Side-chain swaps in a nanobody directed at a Vagococcus lutrae glutaredoxin family protein

The nanobody covers a largely acidic surface of its target, a glutaredoxin family protein from Vagococcus lutrae. There a glutamate-bearing loop runs into a strand beside the C-terminal helix, with leucine and aromatic side chains set among the charges. None of these binders has been made or assayed, and all structures and binding effects are computed.

Target sequence: MKIKLYTTDSICPKCKLTKRKLNDMQLNYLEIIATDEDKKLLKEKGFLEFPVIVLNDNWEESWSGYRVDKLNELKE

Starting nanobody sequence: QVQLVETGGGLVQAGGSLRLSCAASGSISSIYGVGWFRQAPGKEREFVATINWKYGFPYYADSVKGRFTISRDNGKNMVYLQMHSLKPEDTAIYYCAAREGLGSRREEKYKYWGQGTQVTVSS

The predicted pose of the binder on its target:
Amino acid sequence: MKIKLYTTDSICPKCKLTKRKLNDMQLNYLEIIATDEDKKLLKEKGFLEFPVIVLNDNWEESWSGYRVDKLNELKE
Amino acid sequence: QVQLVETGGGLVQAGGSLRLSCAASGSISSIYGVGWFRQAPGKEREFVATINWKYGFPYYADSVKGRFTISRDNGKNMVYLQMHSLKPEDTAIYYCAAREGLGSRREEKYKYWGQGTQVTVSS
């Protein structure tokens, strides 16, 4: 399973919480610090907050914000 | 608590087109994704396509990429499967299914199922 985590270089408490949860679950992820271009594309896709998570390069399995319910599904 | 009803199946010649519709009703606020599976005679049911309910991102089986388009109209609680360039091997019962969580291609993650609609593609 491939986990991409889009974050921002500004203060992002939900990014920190998400990374902590993933680390506690011993799940590897690729962090992408969003460029201005990335932020524009994510907003066009309908994401209104960071972090944005995408599984297996499948945007159909994606969410934004701190979603403990979705994170817990990753170990199932 | 979620009911799904498929329509739009029928008989079509190879190379033709059909559009399947799936109407969702009930406790639809819990739905994460809605997709289509199909089952040909004597074969296991297989994934076709799915769409994220909130964002509308599609995901397709390799066998249908470029030929099928899944879309949604959340104002009408409808999901559509537009099928083009149909082949005899697309002949199957097509099922609309909904899931509350992750697992786009995993049939066992889809909690709610319609009764199916027959698509028959003649050569």

Numbering is sequential along each chain and follows no antibody scheme. Every swap is in the binder, and each variant is built on and compared with the reference, the best design so far.

The first variant combines G101P and L102F in CDR3. Binder G101 only grazes target E73, whereas L102 rests against target L55, E61, W63, K70 and E73 and hydrogen-bonds to E73 through its backbone. Predicted binding is greatly reduced. The model cannot place the variant reliably, perhaps because proline restricts the loop or the phenyl ring is too bulky.

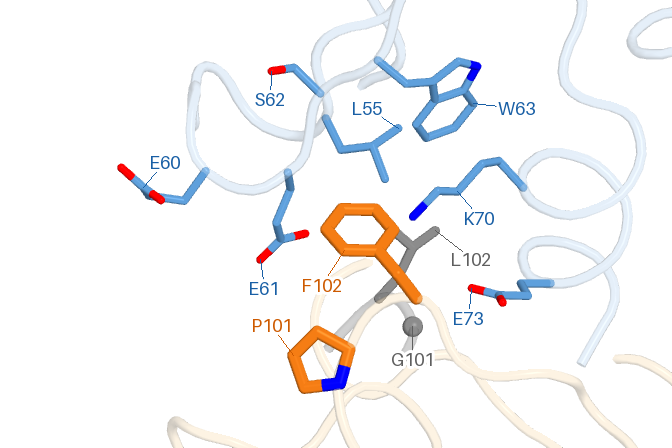
G101P and L102F, with old side chains in gray, new ones in orange and target residues, including L55, W63 and E73, in blue. These views use one predicted model apiece and draw its polar contacts as dashes; the text goes by what most predictions agree on, which may be fewer bonds.

I51D replaces a CDR2 isoleucine that makes only marginal contact with target E60. This swap is expected to hurt badly, and no dependable pose emerges. Isoleucine here usually faces the nanobody core, so a charge may disturb the loop's support as well as repel the target glutamate.

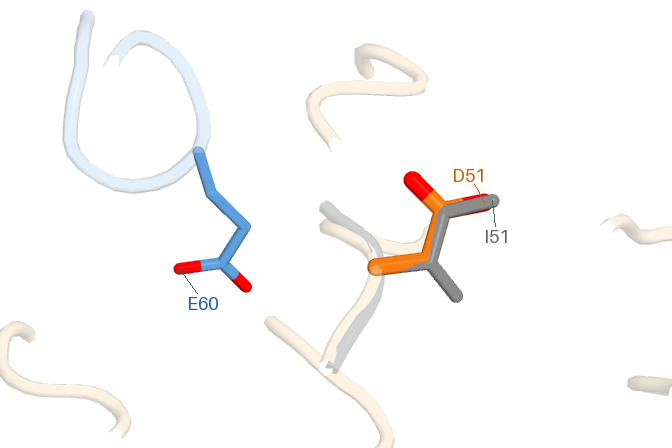
I51D near target E60, overlaid on the reference pose.

F57L changes a CDR2 residue that lies against target K45, F47 and W59. The variant is more likely to bind, by the model, and becomes the reference. Leucine keeps the same partners, while binder N52 gains a hydrogen bond to the backbone of target W59 and binder Y55 gains one to target S64. The smaller hydrophobic side chain may let CDR2 settle more closely.

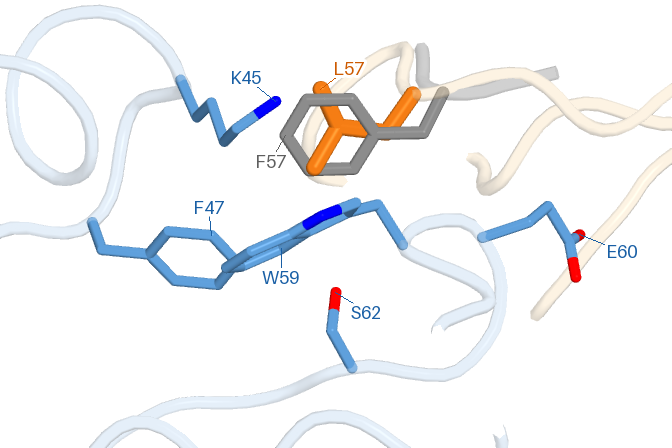
F57L beside target K45, F47 and W59.

T50S is paired with E100K. Binder T50 touches and hydrogen-bonds to target E60, and binder E100 just brushes target K70. Predicted binding is essentially unchanged, and neither swap is kept. Serine retains the contact without the hydrogen bond, and lysine stays peripheral. Binder S104 shifts a hydrogen bond from target E60 to E61, which loses contact with binder Y32. These small changes may roughly cancel.

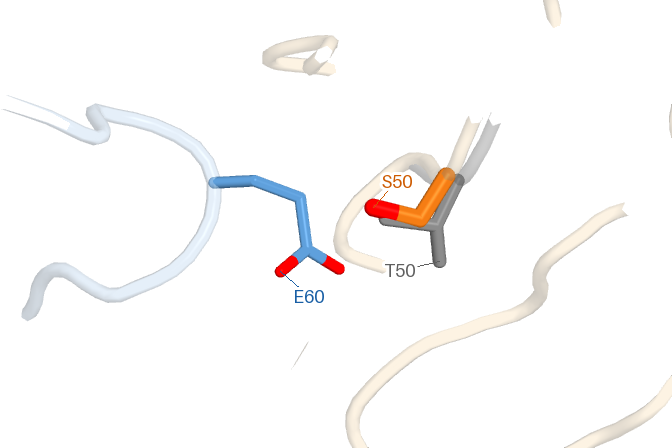
T50S beside target E60.

G101K and L102I alter the CDR3 glycine that skims target K70 and E73 and the leucine seated against target L55, E61, W63, K70 and E73. Predicted binding is improved, and both swaps join F57L in the reference. K101 lies along target E73 and forms a salt bridge with E76. I102 meets target L55, E73 and L74 and keeps the backbone bond, while the backbone of binder E100 gains a bond to target K70. Binder N52 trades its bond to the target backbone at W59 for one at S62. Charge pairing and a better hydrophobic fit are both plausible causes, but cannot be separated.

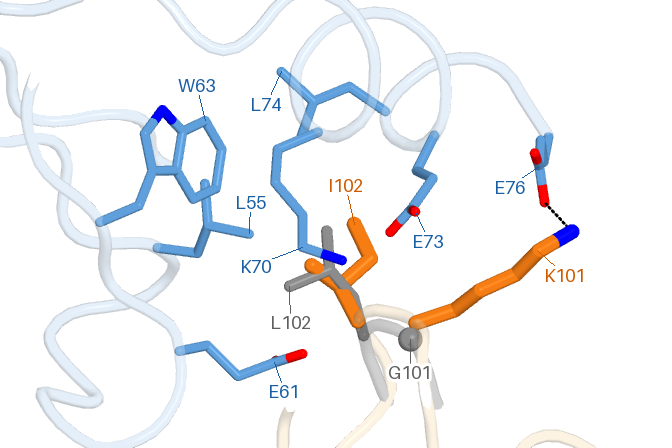
G101K and L102I with target L55, E73, L74 and E76.

In CDR2, K54I accompanies Y59W. Binder K54 has no lasting target contact, and Y59 leans on target N58 and E60. The variant is much less likely to bind, by the model. Isoleucine stays clear of the target, tryptophan touches E60 but not N58, and binder N52 loses its bond to target S62, suggesting a shift in the loop.

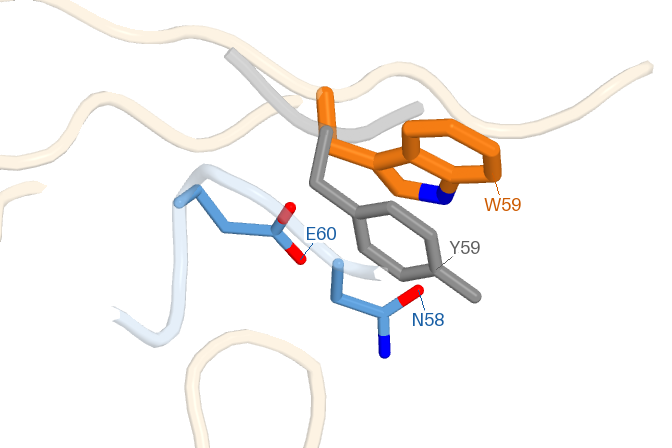
Y59W beside target N58 and E60.

K54I alone removes the same lysine, which has no steady partner on the target. Predicted binding is reduced, though less than with the pair, implying that Y59W adds a cost in that setting. Position 54 still makes no stable contact, and binder N52 again loses its bond to target S62. Any effect appears indirect.

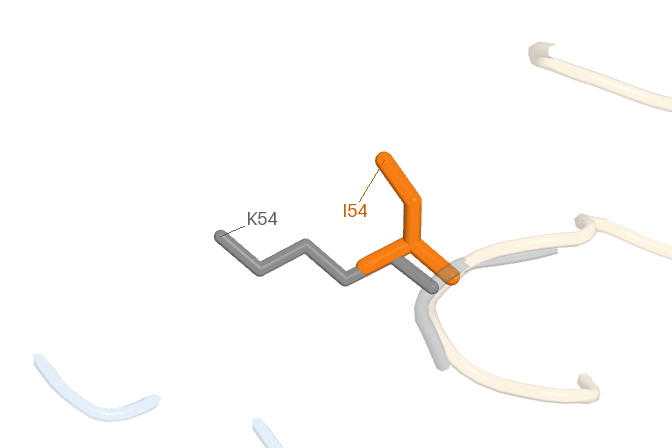
K54I, with no target residue close enough to be drawn.

S104K replaces a CDR3 serine that hydrogen-bonds to target N58 and E60, sits against E61 and bonds to it through the backbone. The swap is expected to hurt severely. Of these contacts only the backbone bond survives, probably because a long lysine cannot occupy the hydroxyl's place, however suitable its charge seems.

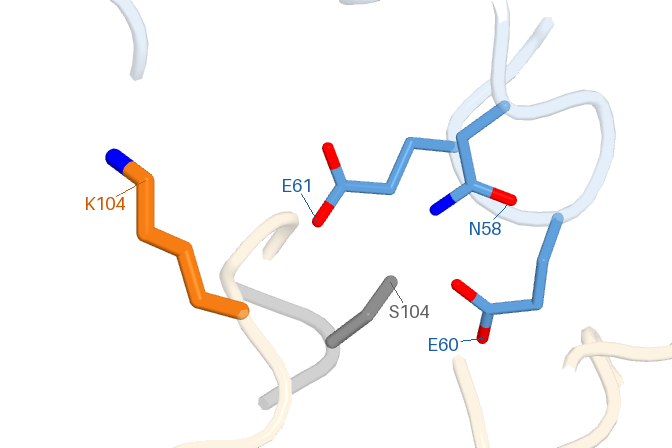
S104K with target N58, E60 and E61.

I102E puts glutamate where isoleucine contacts target L55, E73 and L74. Predicted binding falls sharply, and the model finds no convincing arrangement. A carboxylate is probably ill suited both to the target's leucines and to the like charge of E73.

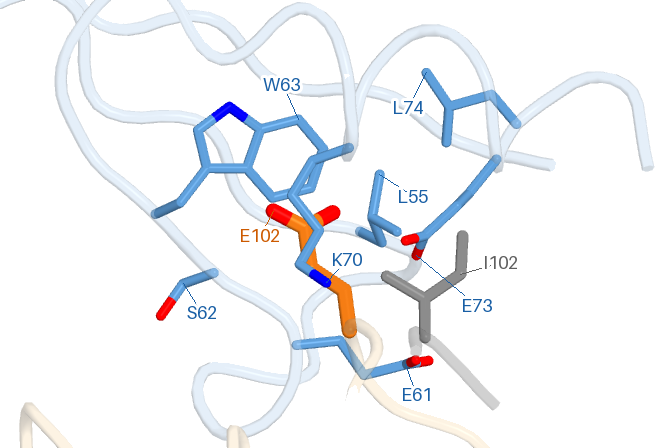
I102E overlaid on the reference pose, near target L55, E73 and L74.

I51N and S104H change the isoleucine at the fringe of target E60 and the serine bonded to target N58, E60 and E61. By the model, binding becomes far less likely, with no reliable pose. Asparagine may weaken the support beneath CDR2, and histidine may crowd the target loop.

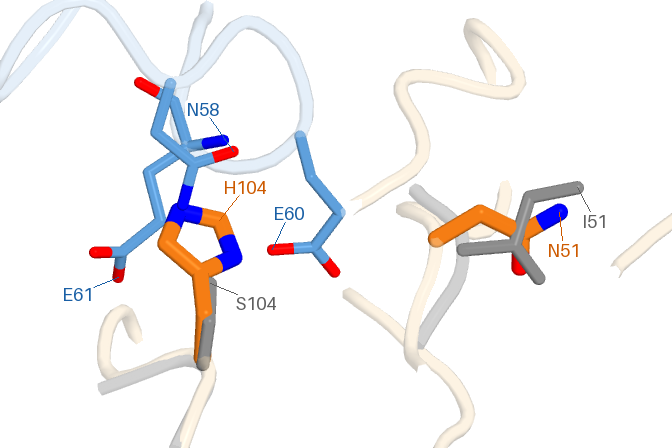
I51N and S104H overlaid on the reference pose, with target N58, E60 and E61.

Y32N replaces the CDR1 tyrosine that lies against target E61 and K70 and hydrogen-bonds to the backbone of S62. Predicted binding is strongly reduced. Asparagine bonds to target K70 but loses the tyrosine's interactions, and binder E100 loses its backbone bond to K70. The shorter side chain apparently cannot span strand and helix.

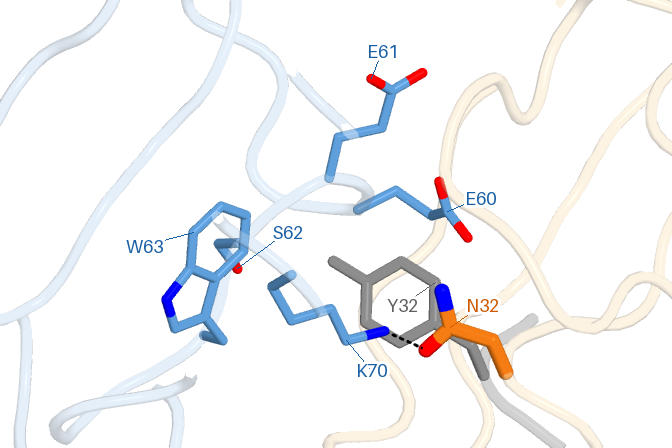
Y32N with target E61, S62 and K70.

I102V comes with S104P, altering the isoleucine against target L55, E73 and L74 and the serine bonded to target N58, E60 and E61. Together they are expected to hurt greatly. Valine still contacts target L55, W63, K70 and E73, whereas proline hardly reaches E61. Proline lacks both a hydroxyl and a backbone NH, making it the likelier cause, although neither swap is isolated.

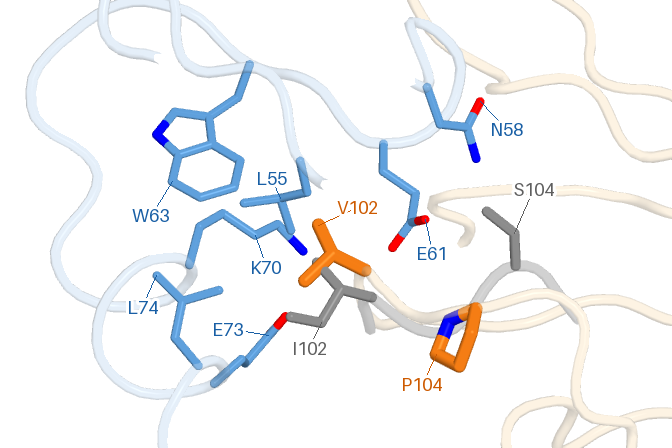
I102V and S104P with target L55, N58, E61 and E73.

N52Q and Y59R both fall in CDR2. Binder N52 touches target E60 and bonds to the backbone of E60 and S62, while binder Y59 covers target N58 and E60. Predicted binding is much reduced. Arginine adds a hydrogen bond to target N58, but glutamine makes neither backbone bond, and binder T50 and S104 lose their bonds to target E60 and N58, respectively. The longer side chains may displace a closely fitted polar network.

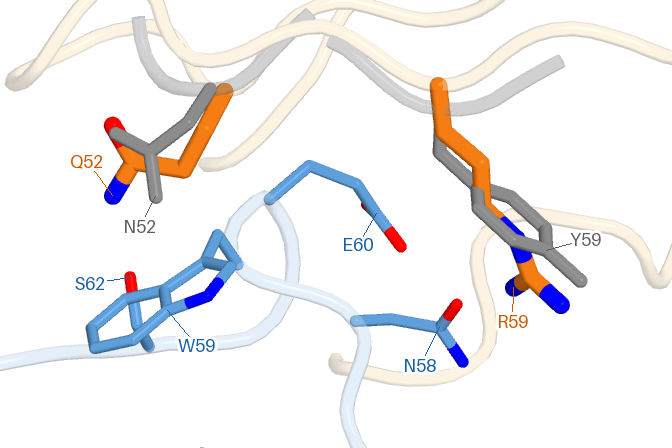
N52Q and Y59R with target N58, E60 and S62.

E100D and I102P change residues whose backbones bond to target K70 and E73, respectively, with the isoleucine also touching target L55 and L74. This variant is far less likely to bind, by the model, and has no trustworthy pose. Proline cannot donate a backbone hydrogen bond and may bend CDR3, though aspartate could also contribute.

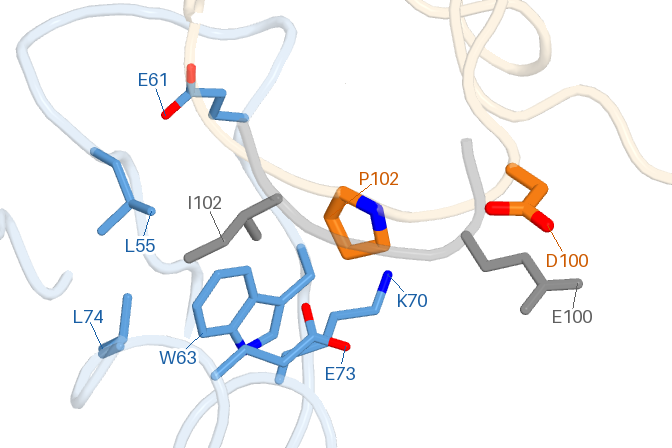
E100D and I102P with target L55, K70, E73 and L74.

R99Y exchanges the CDR3 arginine that forms a salt bridge with target E60. Predicted binding drops steeply, and the binder's placement becomes uncertain. A neutral ring presumably leaves that glutamate without its countercharge.

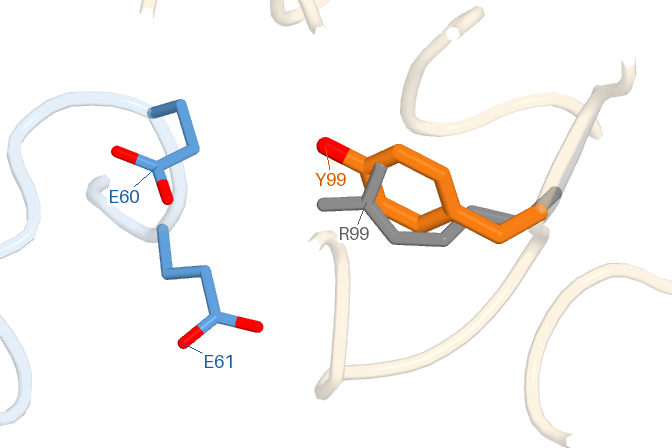
R99Y near target E60 and E61.

T50Y and I102R replace the threonine bonded to target E60 and the isoleucine against target L55, E73 and L74. The pair is expected to hurt badly, and no credible complex results. Tyrosine may be too large for the space beside E60, and arginine may fit poorly against the leucines despite the nearby acids.

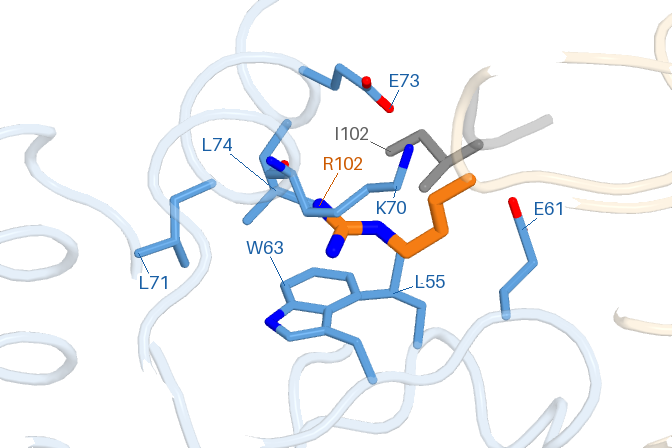
I102R overlaid on the reference pose, with target L55, W63, E73 and L74.

Y32W and R99W put tryptophan in place of the tyrosine contacting target E61, S62 and K70 and the arginine paired with target E60. The model rates binding as much less likely and settles on no clear pose. Tryptophan cannot form the salt bridge, and added bulk at either site may compound that loss.

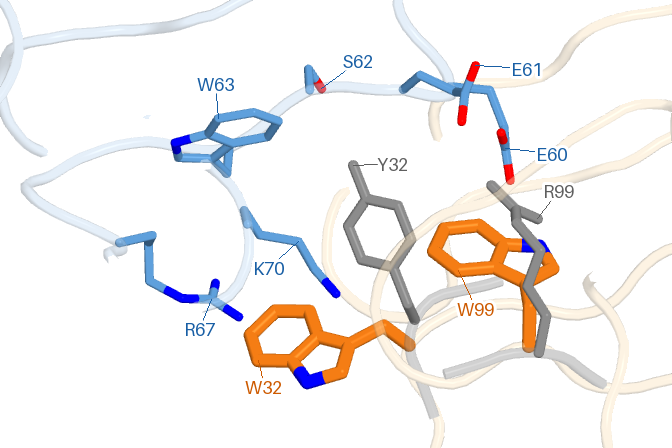
Y32W and R99W with target E60, E61, S62 and K70.

K101R and I102M alter the lysine paired with target E76 and the isoleucine against target L55, E73 and L74. Predicted binding is reduced. Arginine preserves the salt bridge, but methionine touches target W63 instead of L74, and binder E100 loses its backbone bond to target K70. CDR3 may sit less snugly along the helix, through either swap.

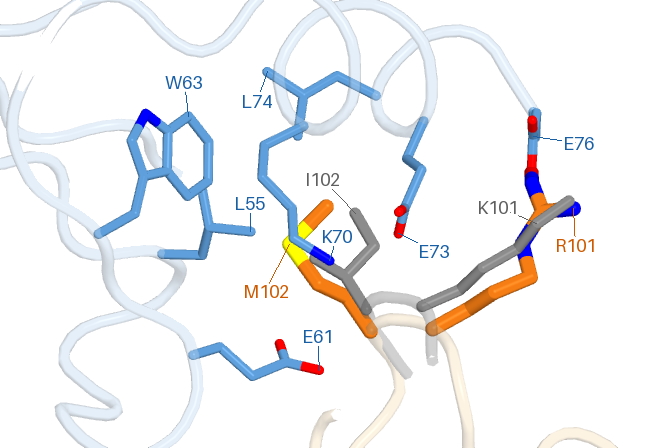
K101R and I102M with target W63, E73, L74 and E76.

Y59W is combined with R105E. Binder Y59 rests on target N58 and E60, and R105 in CDR3 has no persistent target contact. The pair is expected to help, and the variant becomes the reference. The binder's new tryptophan touches both N58 and E60, E105 makes no steady contact, and binder N52 loses its bond to target S62. These contacts do not explain the gain. Y59W appears costly alongside K54I, where it misses target N58, so its effect may depend on context, and R105E is never tried alone.

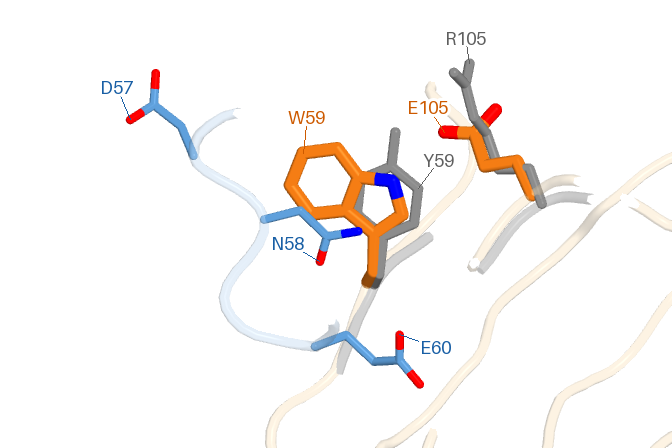
Y59W and R105E with target D57, N58 and E60.

The best design overall carries F57L, Y59W, G101K, L102I and R105E. Its predicted binding is greatly improved over the start, and its interface is modelled with confidence.

Final nanobody sequence: QVQLVETGGGLVQAGGSLRLSCAASGSISSIYGVGWFRQAPGKEREFVATINWKYGLPWYADSVKGRFTISRDNGKNMVYLQMHSLKPEDTAIYYCAAREKIGSEREEKYKYWGQGTQVTVSS

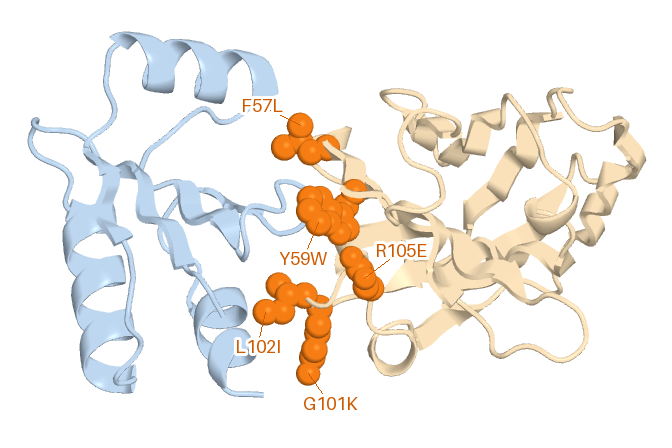
The final complex, with the target in pale blue, the binder in pale orange and side chains that differ from the start as orange spheres.

The predictions favor a binder that surrounds target E60 and its loop with closely fitted polar groups: arginine at binder position 99 for the salt bridge, asparagine at 52 for the target backbone, and small hydroxyl side chains at 104 and, less strictly, 50. Tyrosine at binder position 32 links the target strand and helix. Beside that helix, the favored combination is a medium-sized aliphatic residue at 102, isoleucine in the best design, with lysine at 101 reaching target E76. Near target F47, leucine is preferred to phenylalanine at binder position 57, alongside binder Y55, while an aromatic residue at 59 covers target N58 and E60.

The predictions disfavor charge at binder position 102, polar residues at 51, isoleucine at 54, longer side chains at 104, and loss of Y32 or R99. Every variant with a new CDR3 proline also fares poorly in the model, though always with a second swap. Positive charge is not a general advantage on this acidic surface, and appears useful where the side chain fits and reaches a particular carboxylate.